# Nanobody variants against N-formylglutamate amidohydrolase

The target was N-formylglutamate amidohydrolase from Alphaproteobacteria.

Target sequence: MTEHPIVLNPEGRFPGLIVVDHAGTSTPLRFGGLGLAEHWHDTHHFCDLGVAPLARALAERLDAPVILGTVSRLVIDLNRWLDDPRSILTHAEGRLIPGNLSLSDARRKTRQDQIFWPYHATITQLWTRIAARHVDPIFFALHSCTRDFDGQRRPWDGGTIWNESPRLAHALLDALGPSGDLAFGDNQPYSGRDGVYTLDRHTWGSGHRACGFEVSNDLLKTEQGQANWSARLGGALASLAGAELHL

Starting nanobody, numbered sequentially along the chain: EVQLLESGGGEVQPGGSLRLSCAASGFTFSSLMMSWYRQAPGKQREWVSTIRLGGGTQYAESVKGRFTISRDNAKNTLYLQMSSLRAEDTAVYYCATPELYRTNVRNPEYYDYWGQGTLVTVKP

Nothing was measured in a laboratory: all structures were predicted, and each outcome was judged by the model's score for the interface.

## 1. Serine at position 103

Serine in place of the binder's Thr103 caused a large predicted loss. In CDR3, the threonine had rested against target Gly177, Leu182 and Phe184 and hydrogen-bonded to the backbone of Gly180 and Leu182. Serine kept the hydroxyl, yet the model could no longer place the binder confidently, suggesting that the missing methyl group had supplied packing or oriented the hydroxyl. The starting design remained the template.

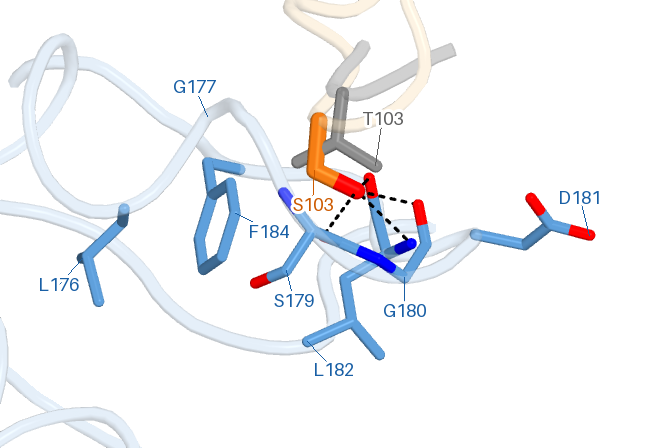
Serine (orange) in place of binder Thr103 (gray), with target residues including Gly177, Gly180, Leu182 and Phe184 (blue). Dashes in these pictures mark polar contacts in a single prediction; the discussion ignores those that don't recur across predictions.

## 2. Arginine at 54 and phenylalanine at 103

With arginine in place of Gly54 and phenylalanine in place of Thr103, the modelled interface deteriorated sharply. The backbone of Gly54, in CDR2, had hydrogen-bonded to target Asp174. Both replacements added bulk, and phenylalanine also removed a hydroxyl, so either could explain why no reliable complex emerged.

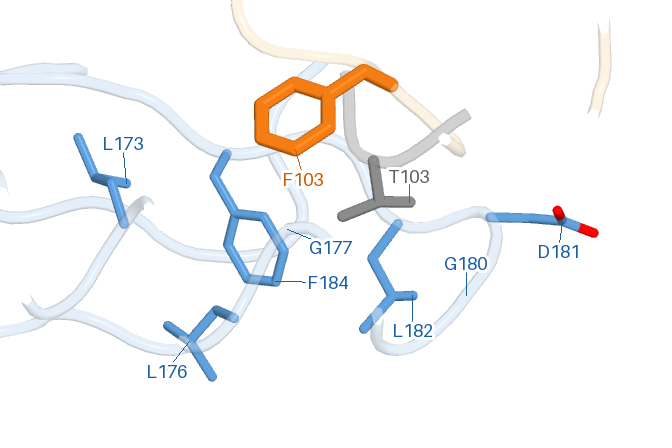
Phenylalanine in place of binder Thr103, near target Gly177, Leu182 and Phe184.

## 3. Glycine at position 52

Glycine in place of Arg52 was predicted to be advantageous. The CDR2 arginine had lain against target Asp174 and Gly177, whereas glycine only grazed Asp174. Since less contact gave a better result, the long side chain may have hindered the loop from settling against the target helix. This design became the template.

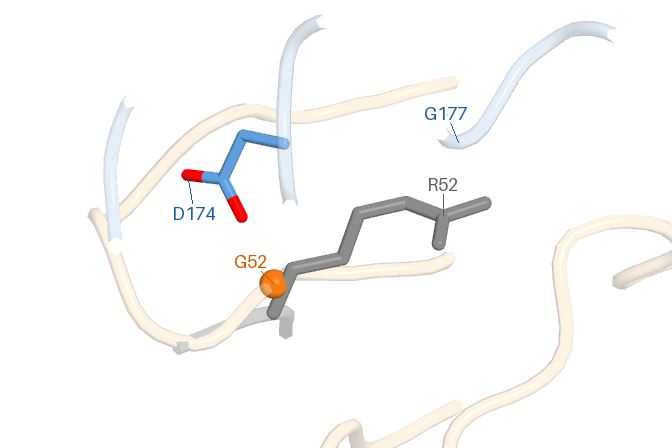
Glycine in place of binder Arg52, beside target Asp174 and Gly177.

## 4. Serine at 54 and phenylalanine at 100

Serine in place of Gly54, with phenylalanine in place of Leu100, made the nanobody far less likely to bind, by the model. In the template, Gly54 had bonded to target Asp174, and Leu100 of CDR3 had touched target Pro155 and Ala183. The variant's placement was uncertain. A rigid ring may have fitted poorly where leucine had sat, but its effect could not be separated from the serine's.

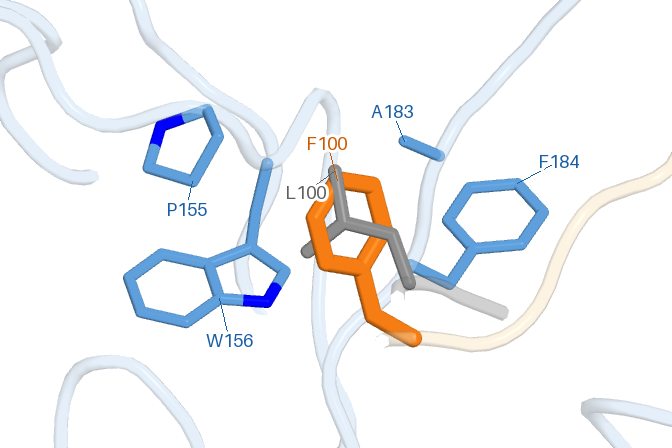
Phenylalanine in place of binder Leu100, near target Pro155, Trp156 and Ala183.

## 5. Methionine at position 102

Methionine in place of Arg102 was far inferior by the score. The CDR3 arginine had leaned on target Ala183, and without it the model found no convincing binding mode. That modest contact did not readily explain the loss, as methionine could also have offered a long chain for packing.

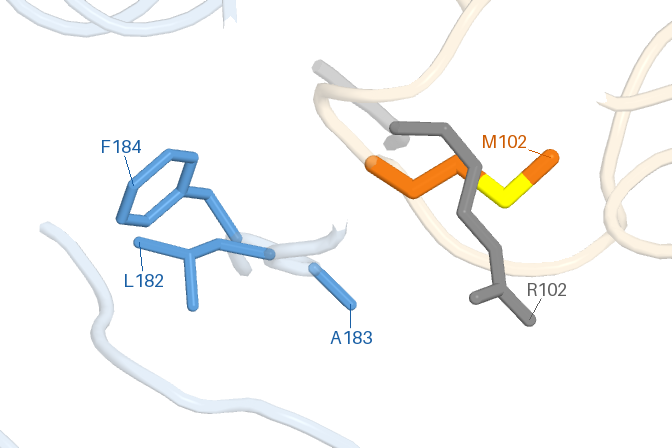
Methionine in place of binder Arg102, alongside target Leu182, Ala183 and Phe184.

## 6. Alanine at 54 and glycine at 103

Alanine in place of Gly54 and glycine in place of Thr103 together brought a large predicted loss. No dependable arrangement of the chains remained. Glycine removed the side chain that had met target Gly177, Leu182 and Phe184 and bonded to the backbone around Ser179 and Gly180. This was a plausible cause, although the alanine's effect beside target Asp174 was not isolated.

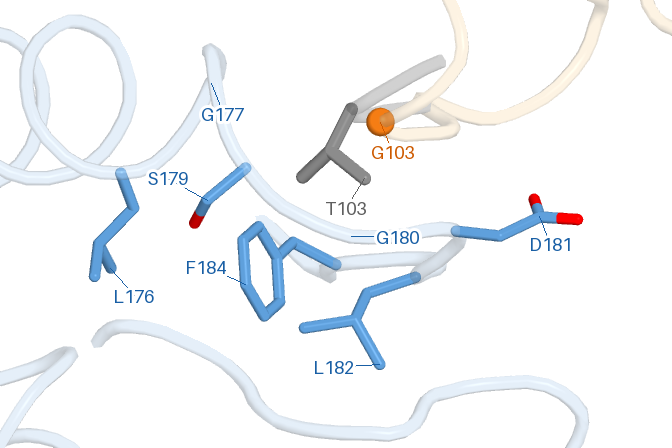
Glycine in place of binder Thr103, overlaid on the template's pose, with target Ser179, Gly180, Leu182 and Phe184.

## 7. Tyrosine at 53 and phenylalanine at 103

Combining tyrosine in place of Leu53 with phenylalanine in place of Thr103 was predicted to be severely damaging. Leu53 of CDR2 had sat against target His170 and Asp186, with its backbone bonded to Asp174. The model could not dock this variant with confidence, perhaps because one or both rings exceeded the available space.

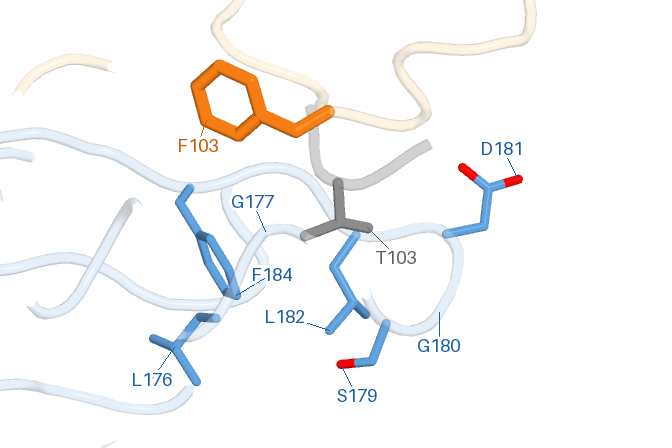
Phenylalanine in place of binder Thr103, superimposed on the template's pose, with target Gly177, Leu182 and Phe184.

## 8. Methionine at position 101

When methionine stood in place of Tyr101, the modelled interface deteriorated greatly. This CDR3 tyrosine had contacted target Leu173 and Phe184, hydrogen-bonded to the backbone of Leu173, and paired its own backbone with that of Phe184. Methionine offered neither ring nor hydroxyl to bridge the target's helix and strand, which probably explained the poorly defined complex.

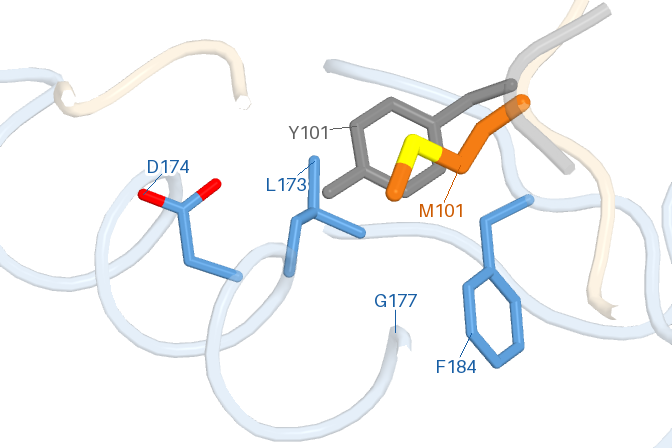
Methionine in place of binder Tyr101, overlaid on the template's pose, with target Leu173, Asp174 and Phe184.

## 9. Tyrosine at position 53

Tyrosine in place of Leu53, this time alone, left the nanobody much less likely to bind, by the model. The leucine's fit against target His170 and Asp186 gave way to an uncertain placement, suggesting that the site suited a smaller, aliphatic side chain. This replacement was thus sufficient for a loss like that of design 7.

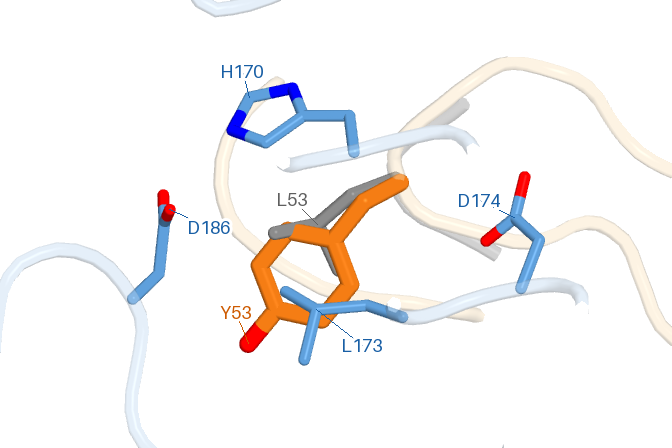
Tyrosine in place of binder Leu53, near target His170, Asp174 and Asp186.

## 10. Serine at 55 and lysine at 102

The design with serine in place of Gly55 and lysine in place of Arg102 was markedly inferior by the score. Gly55 had bonded through its backbone to target Asp174, and Arg102 had touched target Ala183, but the variant gave no trustworthy contacts for comparison. Keeping the positive charge did not protect this pair, though the serine could equally have disturbed the CDR2 turn.

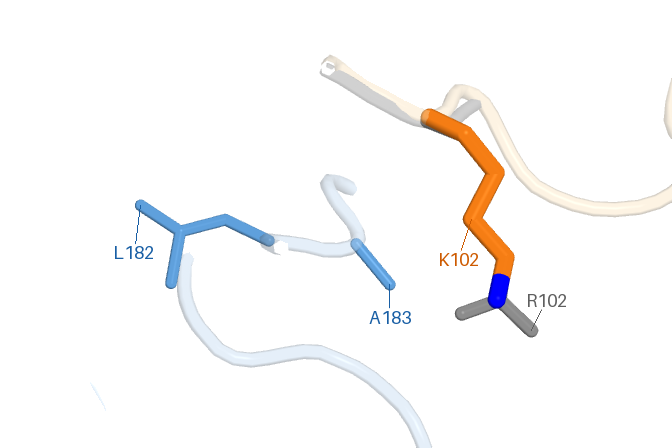
Lysine in place of binder Arg102, beside target Leu182 and Ala183.

## 11. Serine at position 56

Serine in place of Gly56 was predicted to be tolerated, with essentially no change. It kept the backbone hydrogen bond to target Asp174 and added packing and a side-chain hydrogen bond there, while binder Ser31 gained a bond to target Asp186. The extra contacts brought no clear advantage, and the template kept its glycine.

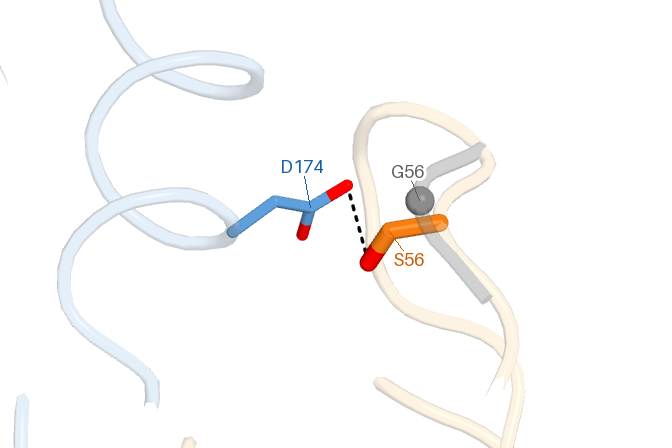
Serine in place of binder Gly56, next to target Asp174.

## 12. Glutamate at position 58

Glutamate in place of Gln58 produced a steep predicted loss. The CDR2 glutamine had only brushed target Pro178, so its contacts did not explain why the model lost confidence in the complex. One possibility was repulsion between the new negative charge and a target surface bearing Asp174, Asp181 and Asp186.

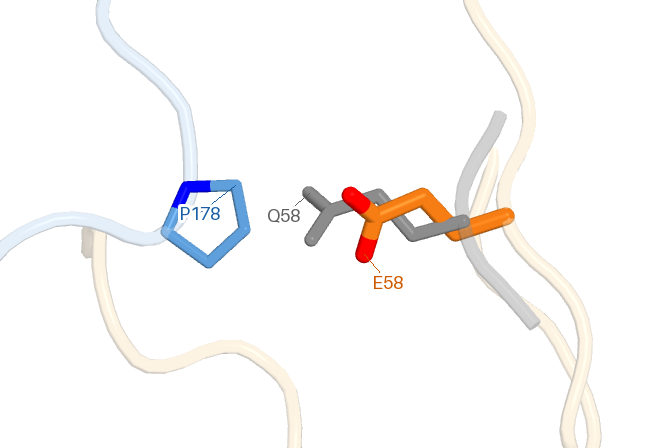
Glutamate in place of binder Gln58, near target Pro178.

## 13. Histidine at 52 and lysine at 56

Histidine in place of Gly52, together with lysine in place of Gly56, was predicted to be highly damaging. Both glycines had lain by target Asp174, the former in light contact and the latter hydrogen-bonded. The variant had no well-defined position on the target. Crowding by either side chain may have outweighed any attraction between lysine and the aspartate.

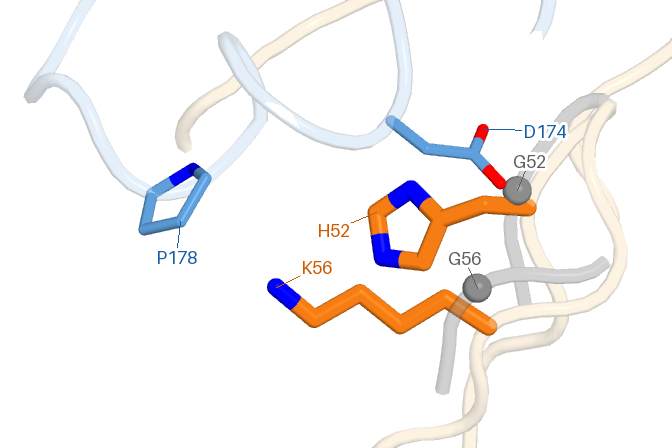
Histidine and lysine in place of binder Gly52 and Gly56, with target Asp174 and Pro178.

## 14. Alanine at 54 and serine at 56

With alanine in place of Gly54 and serine in place of Gly56, the modelled interface improved greatly. Ala54 retained the backbone bond to target Asp174 and now nestled against His170, Ala171 and Asp174 on the helix. Ser56 again bonded to that aspartate, and binder Ser31 to target Asp186.

Because the serine alone had been neutral, the gain appeared to need the alanine, whether independently or in cooperation with it. Its methyl group probably filled a small gap, which also pointed to Gly103 as the liability in design 6. Both replacements entered the template.

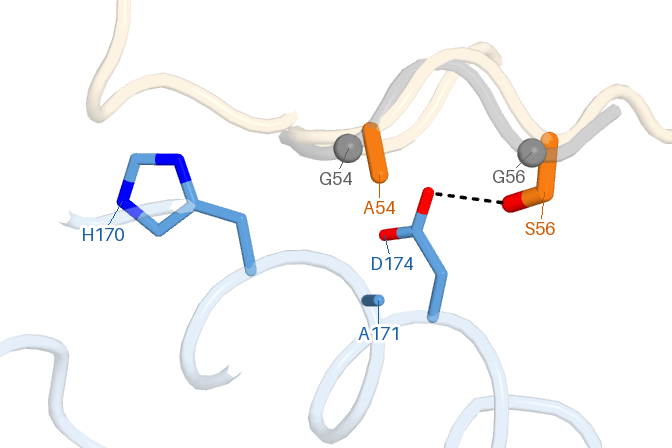
Alanine and serine in place of binder Gly54 and Gly56, with target His170, Ala171 and Asp174.

## 15. Alanine at position 52

Alanine in place of Gly52 was far inferior to the new template by the score. Like glycine, it scarcely reached target Asp174, but binder Tyr101 lost a hydrogen bond to that residue and binder Thr103 lost contact with target Ser179. Even a methyl group here seemed to disturb the seating of CDR3, consistent with the earlier preference for glycine over arginine.

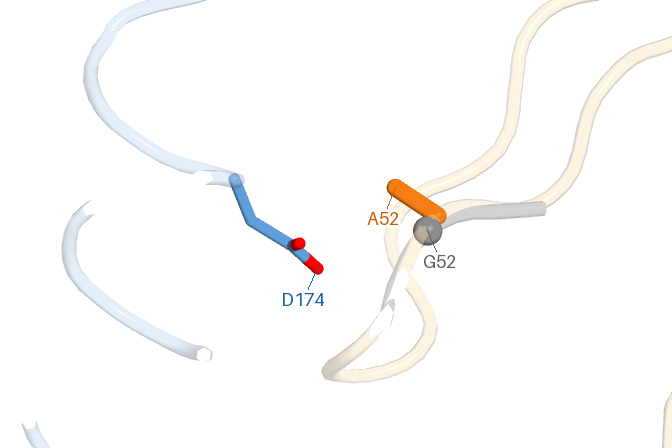
Alanine in place of binder Gly52, beside target Asp174.

## 16. Arginine at 99 and valine at 100

Arginine in place of Glu99 and valine in place of Leu100 gave a large predicted loss. Neither residue at 99 made lasting contact with the target. The shorter valine still met target Trp156 but no longer Pro155 or Ala183, and the bond from binder Tyr101 to target Asp174 disappeared. Reduced packing was a likely contributor, although the charge reversal might also have altered the loop.

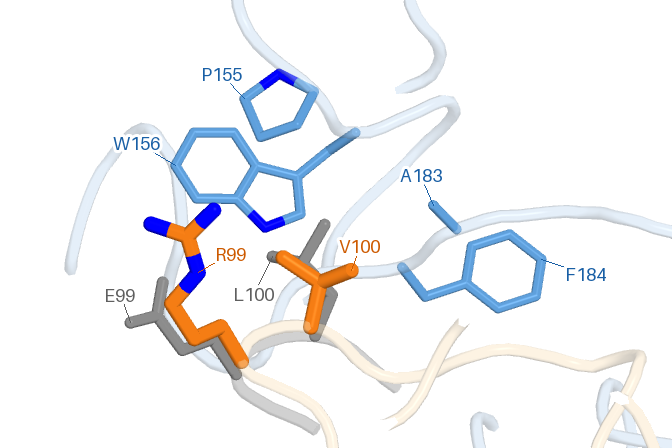
Arginine and valine in place of binder Glu99 and Leu100, with target Pro155, Trp156 and Ala183.

## 17. Glutamine at position 33

Glutamine in place of Met33 made the nanobody more likely to bind, by the model. Neither side chain at this CDR1 position engaged the target consistently, so the contacts left the gain unexplained. The replacement was carried forward.

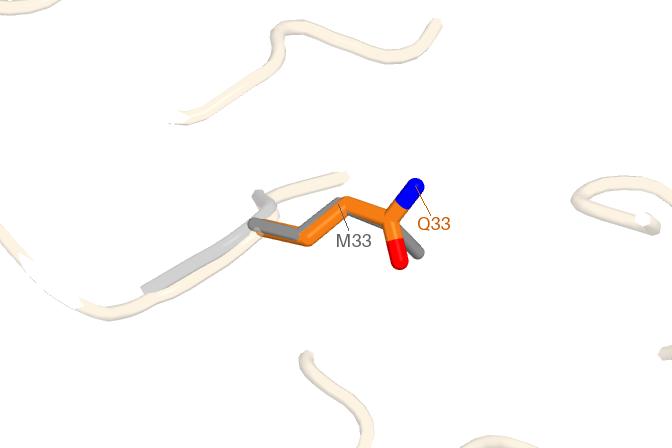
Glutamine in place of binder Met33, with no target residue close enough to be drawn.

## What the predictions favored

Design 17 was the best overall and far superior to the start by the score, combining Gln33, Gly52, Ala54 and Ser56.

Final sequence: EVQLLESGGGEVQPGGSLRLSCAASGFTFSSLQMSWYRQAPGKQREWVSTIGLAGSTQYAESVKGRFTISRDNAKNTLYLQMSSLRAEDTAVYYCATPELYRTNVRNPEYYDYWGQGTLVTVKP

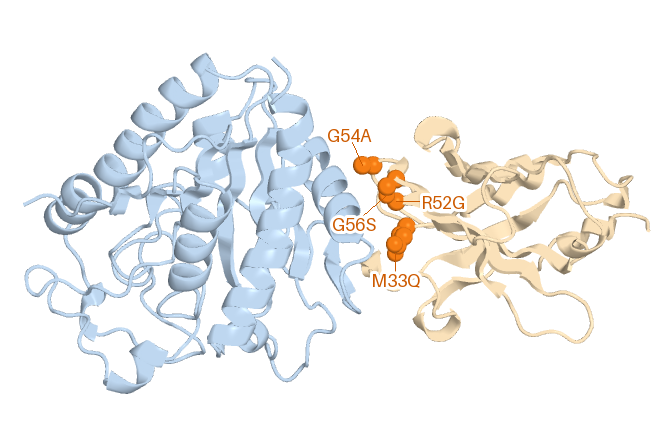
The final complex, with the target pale blue, the binder pale orange and side chains that differ from the start as orange spheres.

The predictions favored a compact CDR2 wrapped around target Asp174, with the backbone of binder residues 53 to 56 supplying hydrogen bonds. The preferred residues were glycine at 52, aliphatic leucine at 53 and a small alanine against the helix at 54, accompanied by Gly55 and a hydrogen-bonding serine at 56. In CDR1, Ser31 bonded to target Asp186, and glutamine was preferred to methionine at 33.

In CDR3, the model favored leucine at 100 to span target Pro155, Trp156 and Ala183, tyrosine at 101 to link helix and strand, and arginine at 102. Position 103 called for threonine, whose methyl and hydroxyl suited a site combining nonpolar side chains with exposed backbone. Binder Asn104 and Tyr110 contacted target Asp181 but were never varied.

The predictions argued against adding a side chain at 52, an aromatic ring at 53 or a negative charge at 58, and against methionine at 101 or 102 and serine at 103. Larger residues at 54 to 56 than those finally kept, and alternatives to Leu100, were also suspect, though tested only in pairs. Close fit appeared to matter more than added contact, since a single methyl group could change the predicted outcome greatly.